Interviewer: The target is fructose-bisphosphatase, with this sequence: MQEHPLQGEEQKKLDVLSNEVFVKALVSSGRTCVLVSEENEEAIFVDPALRGKYCVCFDPLDGSSNIDCGVSIGTIFGIYMIKDKDNVSLEDVLQPGTHMLAAGYCMYGSSCTLVLSTGNGVNGFTLDPSLGEFILTHPNIKIPKKGKIYSVNEGNARNWDGPTTKYVEKCKFPQDGSSPKSLRYIGSVLYEVFPMSFLMEQAGGQAFTGKQRALELAPTKLHDRSPVFLGSYHDVEEIKALYASESSSA

The starting nanobody, numbered sequentially, is: QVQLVESGGGSVQAGGSLRLSCAASGSTFTFIIAAWFRQAPGKGREGVAVIIARPFYTDAVKGRFTISQDNAKNTLYLQMNSLKPEDTAMYYCAAIARKQGSPSSSSSSSEIYWGQGTQVTVSS

Computed backbone of the complex, before any changes:
């Protein structure tokens, strides 16, 4: 006798399976002591016998909740080092992005690309399926110092377009010769805003919340959210000037 | 309307093998993320294997099952070896896929697709 699947619950199961795979790989690496995932309400503290010194904050399938809107799907992550892996607490996870050691994302599509920074610039890799290895294909990714600002839709659609996923796909110059500009969105601080802002700054751009440098945010909860503008250095300076003029108006 | 269609299920003795296939009904389909799930009688549906850049497996099937895909044929496979009675379940494929020939010259269109399932029964 066949059983009917429940449609809405089945869509959630792919996100859950993907998260379980990432969590198991990170725990079994022996390199981590605490994980933060978009799919888990609470932080995951690694068994003391398996602990390493790193915290990984990640969104396993960014854009999956808006799949019907034709968005790209990817994994976003940021990596911190924990001072005392034997006494890890929630306070050790809630660090500003300025303490981040590495960040990256994988974008899944007709090919799989990895954009990664360990603090020495940004490099892009493409998975060679015959080798099963990532091959450096885009060394030293840089954002032009000046370019036009692009508006993106605000609301739920922005969450599935994740600025770094969209921005990195757009690092290829548009056919009309224009450069990619700034993106504005509202994202989760620990596993969206911080990793994307880290990559942007490492590529020579800027990340601004409307009030401060995005990496300087002080999260108080695991799933805090913030607006962020990502873009070229000079385009973000223009946005900062607009916000400064609004603050001083009377 | 595009659907995923599973095949290759059936009955087998413990220790045997089966190969499940999941084909898209329609001519233009590119898998982005592909997975197999299973649901045993009286239990919830659970993940079995997923391709996210590379294959990944749950502990229950690692080393015995192999997930693969053939994008030229728009087909997802699950090779199941060393089958056990506890592998008895309805098996479902699921995918996030890019529909070829979507209208609009702008960004790609991605949708979630599920199959209807194929029964696997493993007897002692």
């Amino acid at each position: 006798m066949q059983e009917h699947p429940l449609q809405g619950e089945e869509q959630k199961k792919l996100d859950v399976l993907s998260n379980e795979v990432f969590v198991k790989a990170l725990v079994s690496s022996g390199r981590t002591c605490v994980l933060v995932s978009e799919e888990n309400e609470e932080a995951i503290f690694v068994d003391p016998a398996l602990r390493g010194k790193y915290c990984v904050c990640f969104d396993p399938l960014d854009g999956s909740s808006n799949i019907d809107c034709g968005v790209s799907i990817g994994t976003i992550f940021g990596i911190y080092m924990i001072k005392d892996k034997d006494n890890v607490s929630l306070e050790d996870v809630l660090q500003p992005g300025t303490h981040m050691l590495a960040a990256g994302y994988c974008m899944y599509g007709s090919s799989c690309t990895l954009v990664l920074s360990t603090g020495n610039g940004v490099n892009g890799f493409t998975l060679d399926p015959s080798l099963g290895e990532f091959i450096l294909t885009h060394p030293n990714i840089k954002i032009p110092k000046k370019g036009k600002i692009y508006s993106v839709n605000e609301g739920n659609a922005r969450n599935w377009d994740g600025p770094t996923t969209k921005y990195v796909e757009k690092c290829k110059f548009p056919q009309d010769g224009s450069s990619p500009k700034s993106l504005r969105y509202i994202g989760s601080v620990l596993y969206e805003v911080f990793p994307m802002s880290f990559l942007m700054e490492q590529a020579g751009g800027q990340a601004f919340t409307g009030k401060q440098r995005a990496l300087e945010l002080a999260p108080t909860k695991l799933h805090d959210r913030s607006p962020v503008f990502l873009g070229s250095y000079h385009d973000v300076e223009e946005i900062k000037a607009l916000y400064a003029s609004e603050s001083s108006s009377a | 309307q595009v659907q995923l269609v599973e095949s290759g299920g059936g009955s087998v003795q413990a220790g045997g093998s089966l190969r499940l296939s999941c084909a898209a009904s329609g001519s233009t389909f590119t898998f982005i993320i592909a997975a197999w799930f299973r649901q045993a009688p009286g239990k919830g549906r659970e993940g079995v294997a997923v391709i996210i850049a590379r294959p990944f497996y749950t502990d229950a099937v690692k080393g015995r099952f192999t997930i693969s895909q053939d994008n030229a044929k728009n087909t997802l496979y699950l090779q199941m070896n060393s089958l056990k009675p506890e592998d008895t379940a309805m098996y479902y494929c699921a995918a996030i896929a890019r529909k070829q020939g979507s209208p609009s010259s702008s960004s790609s269109s991605s949708e979630i697709y599920w199959g209807q399932g194929t029964q696997v029964t493993v007897s002692s």

Designer: Every structure and binding outcome here comes from computation, not measurement.

Interviewer: The first candidate is F56T in the binder's CDR2, where F56 rests on target V21. Is it predicted to outperform the starting design?

Designer: No, it underperforms, and its placement becomes uncertain. Threonine is probably too small and polar to cover V21. The start remains the working design.

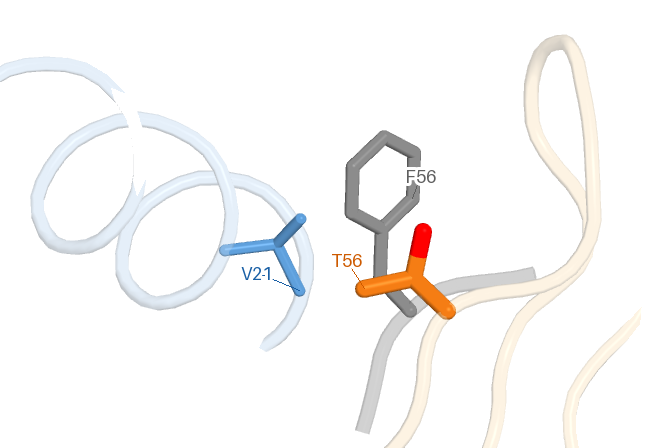
F56T beside V21, with the old side chain gray, the new one orange and target residues blue. In every panel, a dashed line is a polar contact in that particular model; the text goes by what most predictions agree on, which may be fewer bonds.

Interviewer: A35L is in CDR1, where alanine grazes target L14 and L17. Stronger, weaker or unchanged?

Designer: Much weaker in the prediction, with no reliable docking. There may be no room for leucine, so alanine stays.

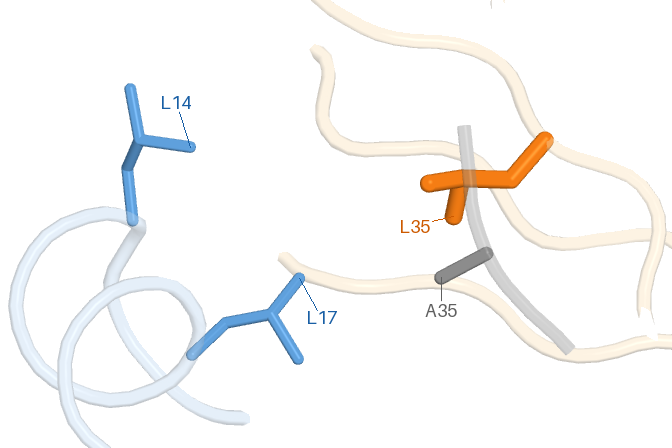
A35L with target L14 and L17.

Interviewer: Take I52D, F56H, I96K and S109D together. I52 lies against target S18, F22 and Y108, F56 against V21, and I96 against L14 and I67, while S109 brushes G70. Could these boost binding?

Designer: No, predicted binding falls sharply, with no trustworthy arrangement. Burying charges against nonpolar residues is a plausible cost, though no single edit can be blamed.

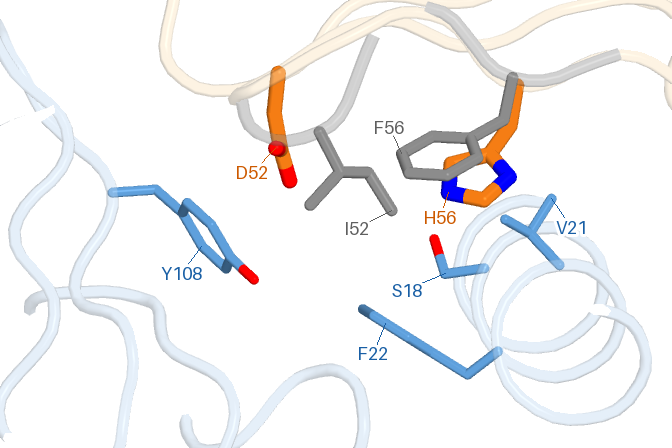
I52D and F56H laid onto the earlier pose, with target S18, V21, F22 and Y108.

Interviewer: CDR2's A53 sits against target Y108 and C112. If the binder carried A53G, would binding strengthen?

Designer: No, it is predicted to weaken. Glycine holds no lasting contact and the binder shifts, bringing its I96 onto target I73. The lost methyl may matter in this setting, and we leave the edit out.

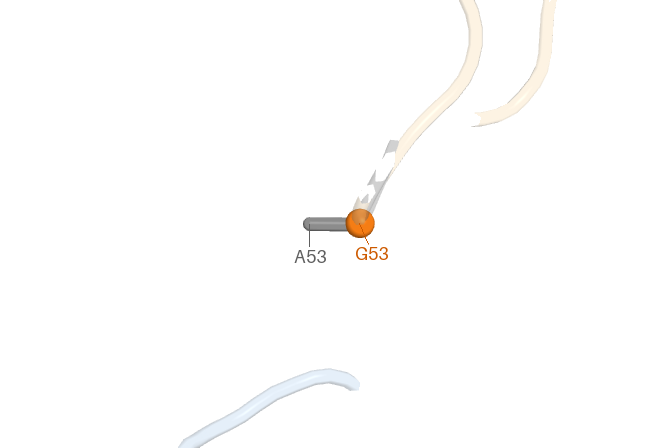
A53G, with the old binder laid onto the new pose and no target residue close enough to draw.

Interviewer: I52S replaces the isoleucine on target S18, F22 and Y108, and S108F replaces a CDR3 serine skimming G70. Is this a gain-of-binding candidate?

Designer: No, it is a large predicted loss, without a dependable fit. Serine could leave the aromatic patch uncovered, or phenylalanine could crowd the loop.

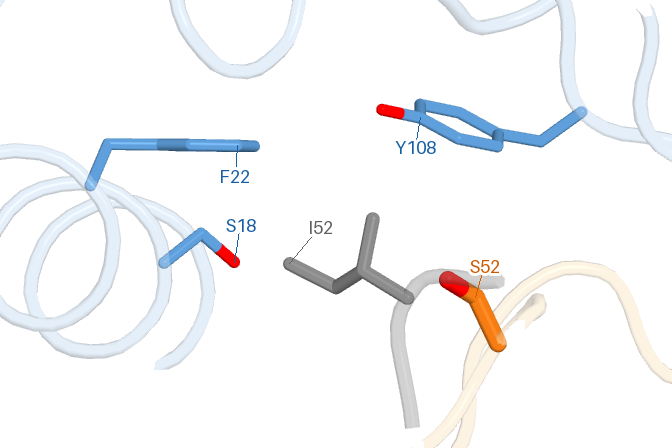
I52S laid onto the earlier pose, with target S18, F22 and Y108.

Interviewer: I52Y alters that same contact, alongside I33A in CDR1, where isoleucine meets target L14 and L61. Does the pair outperform the working design?

Designer: No, it is predicted to do far worse, and the model cannot place it reliably. Alanine may leave a hollow, or tyrosine may be too bulky. The start still stands.

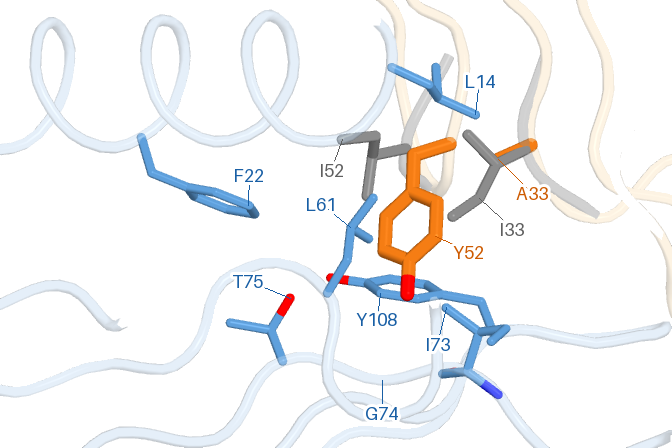
I52Y and I33A laid onto the earlier pose, with target residues including L14, F22, L61 and Y108.

Interviewer: Both S109N and I112V are in CDR3. S109 brushes target G70, and I112 leans on Q11. Where would you sort this candidate?

Designer: Among the stronger predicted binders, making it the working design. V112 still meets Q11 and N109 holds no regular contact, so the contacts don't explain the gain.

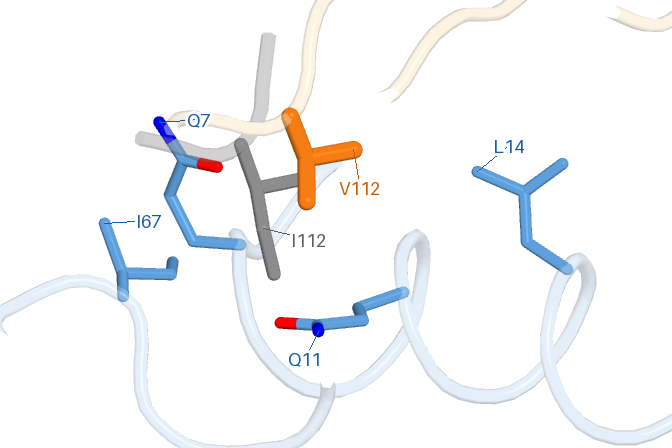
I112V with target Q7, Q11, L14 and I67.

Interviewer: CDR2's V50 touches target L17, and CDR3's I96 touches L14. Could V50Y with I96L boost binding?

Designer: No, modelled binding drops steeply and the docking becomes doubtful. Either tyrosine's bulk or leucine's different branching might spoil a close fit against this helix. We keep neither.

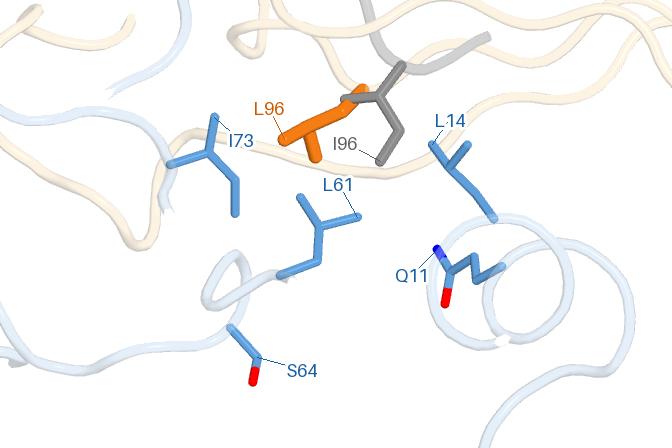
I96L with target residues including Q11, L14 and L61.

Interviewer: The binder's S108 lightly touches target D68, and its S110 skims I67 and V71. Would S108G with S110D strengthen binding?

Designer: No, predicted binding stays about the same, so the working design holds. Both new residues only graze I67, suggesting that this stretch contributes little.

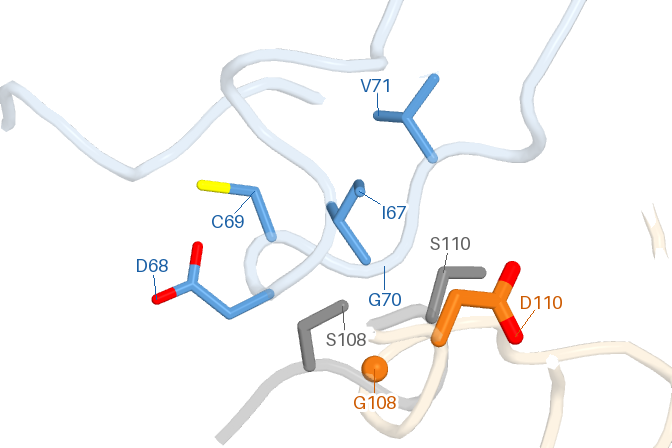
S110D and S108G beside the target loop from I67 to V71.

Interviewer: A53G comes up again, now alongside the retained N109 and V112. Alanine still contacts target Y108 and C112. Is it a gain?

Designer: Yes, this time it gains predicted binding and joins the working design. Glycine lightly touches Y108, C112 and L127, and binder V50 now reaches target V21. CDR2 may settle closer, but the contacts don't show why the two backgrounds respond differently.

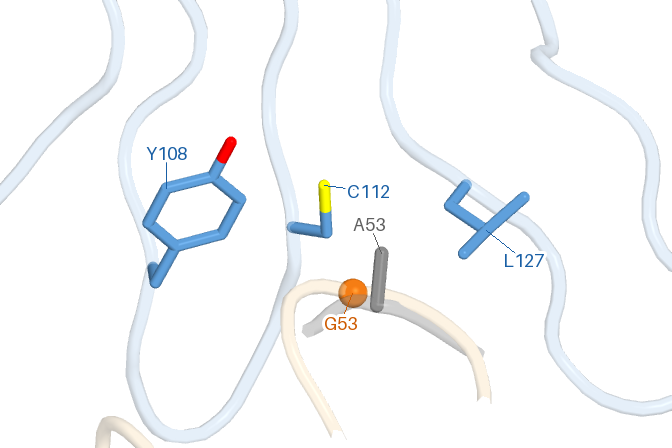
A53G with target Y108, C112 and L127.

Interviewer: Consider T28N, I52M, T58V and V112L. T28 has no consistent partner, I52 covers target S18, F22 and Y108, and T58 grazes L17 and E20. V112 meets E10 and Q11, with a backbone hydrogen bond to Q7. Does this outperform the working design?

Designer: Yes, in the prediction, and all four carry forward. The edited positions keep much the same neighbors, although the Q7 bond disappears. Binder I33 gains contact with L14, and framework R45 forms a salt bridge with target E10. Flexible methionine may suit the aromatic patch, but the credit belongs to the group.

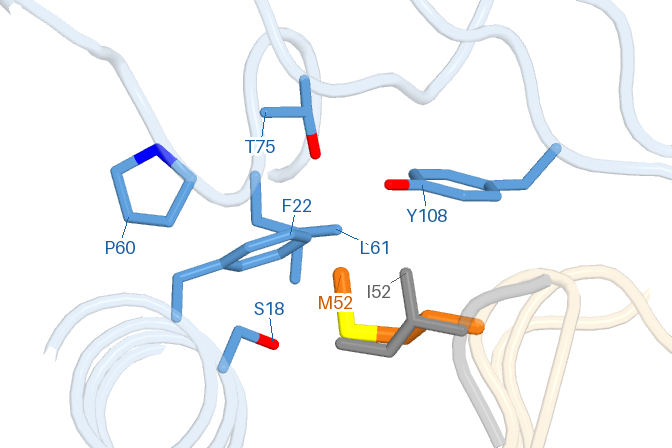
I52M with target residues including S18, F22 and Y108.

Interviewer: Binder T30 rests on target S110, and binder L112 on E10 and Q11. Is T30S with L112R stronger, weaker or unchanged?

Designer: Essentially unchanged in the prediction, so neither is kept. R112 lies against Q11, hydrogen-bonds to its backbone and forms a salt bridge with target D15. However, the binder shifts, S30 lets go and V50 leaves V21, which may cancel any benefit.

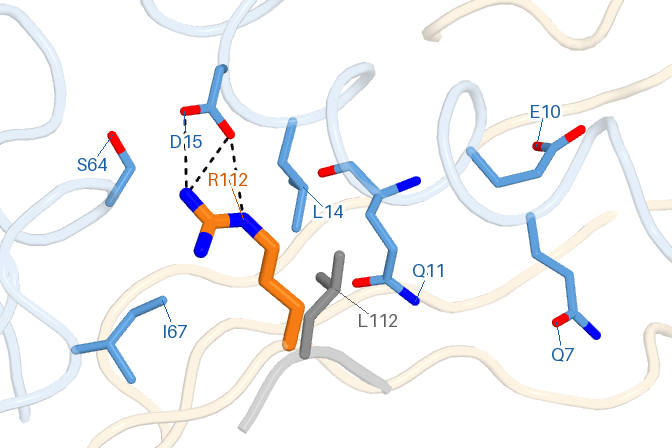
L112R with target residues including E10, Q11 and D15.

Interviewer: CDR1's I32 contacts target I73, Y108 and G109. Could I32V boost binding?

Designer: No, predicted binding stays level, and isoleucine remains. Valine loses G109 but keeps I73 and Y108, probably the more important partners.

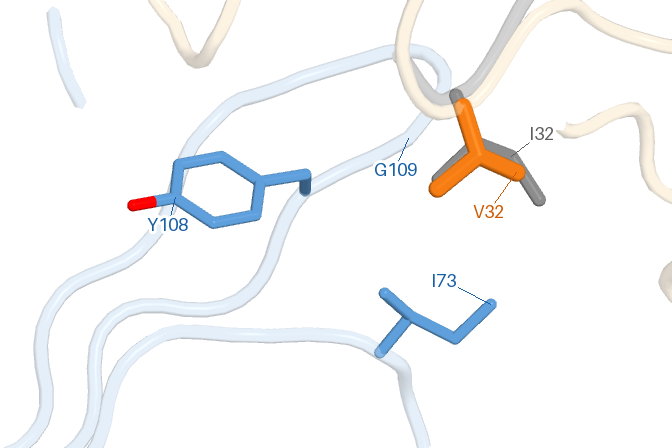
I32V with target I73, Y108 and G109.

Interviewer: Its neighbor I33 nestles against target L14, L61 and Y108. Would I33G strengthen binding?

Designer: No, binding is predicted to weaken greatly, with no convincing placement. Glycine probably empties a hydrophobic pocket and may loosen CDR1. We discard it.

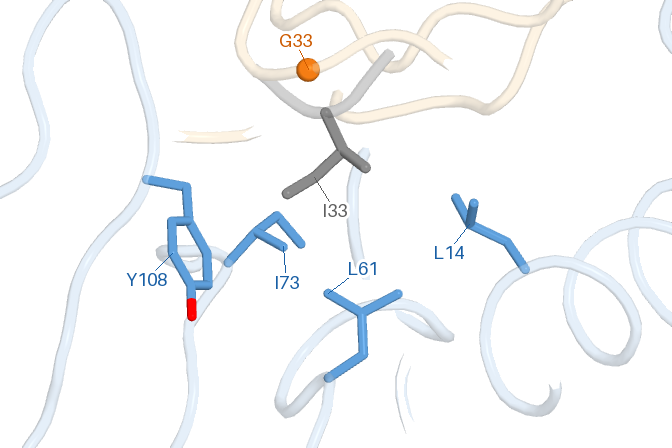
I33G laid onto the earlier pose, with target L14, L61, I73 and Y108.

Interviewer: The binder's S110 now has no regular partner. Does S110N count as a gain?

Designer: No, it is predicted to be neutral, and serine stays. Asparagine brushes target I67, D68, V71 and I73, apparently too lightly to matter.

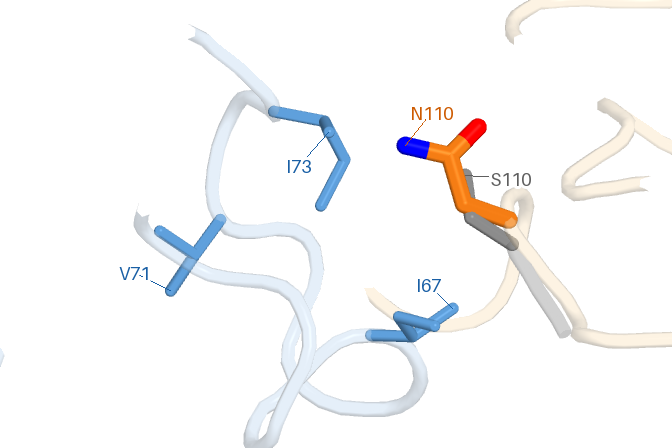
S110N with target I67, V71 and I73.

Interviewer: Next are G53R, F56G, S108A and L112F. G53 skims target Y108, C112 and L127, F56 covers V21, S108 grazes G70, and L112 meets E10 and Q11. Does this outperform the working design?

Designer: No, it falls far behind in the prediction and is dropped. R53 contacts target C112 and F134, while F112 spreads over Q7, E10, Q11 and L14 and makes a backbone hydrogen bond to Q7. A108 still grazes G70, but G56 hardly reaches V21. Losing that ring would fit the F56T result, though arginine could also be costly.

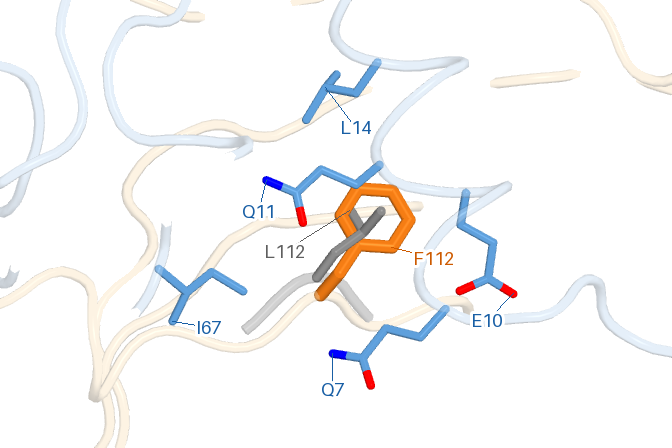
L112F with target Q7, E10, Q11, L14 and I67.

Interviewer: I33 contacts target L14, L61 and Y108, while CDR2's R54 has no stable partner. How would you sort I33V with R54L?

Designer: As a stronger predicted binder, and both are kept. V33 gives up L61 but holds L14 and Y108, while L54 settles onto target L127 and G132. That added nonpolar contact may explain the gain, although neither edit appears alone.

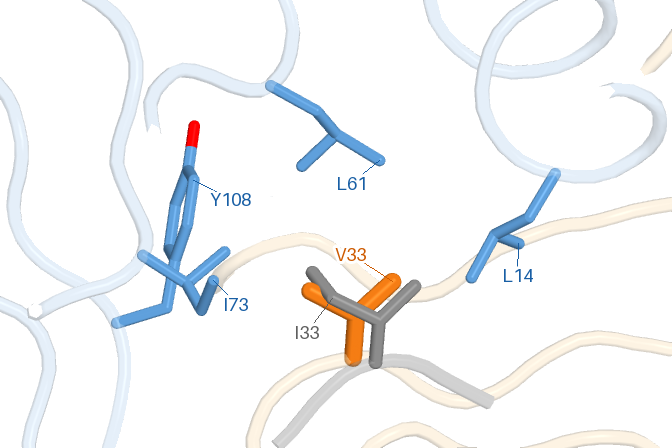
I33V with target L14, L61, I73 and Y108.

Interviewer: Which design is best overall?

Designer: That one, with a confidently modelled interface and far better predicted binding than the start. It carries T28N, I33V, I52M, A53G, R54L, T58V, S109N and I112L: QVQLVESGGGSVQAGGSLRLSCAASGSNFTFIVAAWFRQAPGKGREGVAVIMGLPFYVDAVKGRFTISQDNAKNTLYLQMNSLKPEDTAMYYCAAIARKQGSPSSSSSNSELYWGQGTQVTVSS

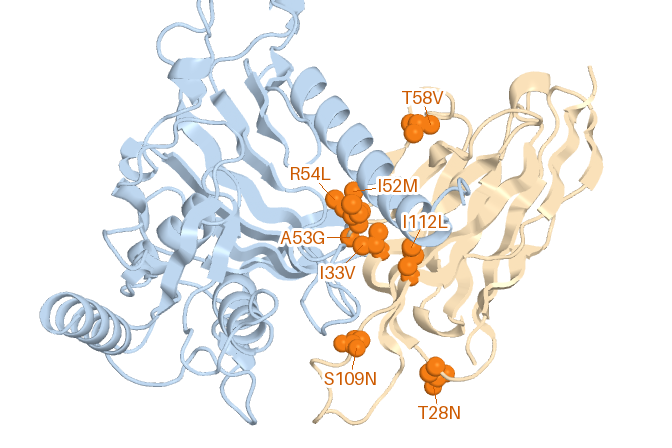
The final complex, with the target pale blue, the binder pale orange and side chains differing from the start as orange spheres.

Interviewer: What does this target want from a binder?

Designer: The predictions favor closely fitted hydrophobic side chains along the target helix bearing L14, L17, V21 and F22, and around Y108. The binder supplies isoleucine or valine at 32 and 33, F37, V50, methionine or isoleucine at 52, an aromatic F56 and I96. Its L54 extends the patch to target L127, while L112 and W114 lie against E10.

Charge appears to suit the edges, where binder R45 pairs with target E10 and binder D59 with K24. Position 53 does best small, with glycine's value depending on the background, and the edits at 108 and 110 alone change little.

The predictions argue against enlarging A35, stripping the side chain from 33 or shrinking F56. Less certainly, since those edits came in groups, they disfavor polar or charged residues at 52 and 96 and tyrosine at 50 or 52.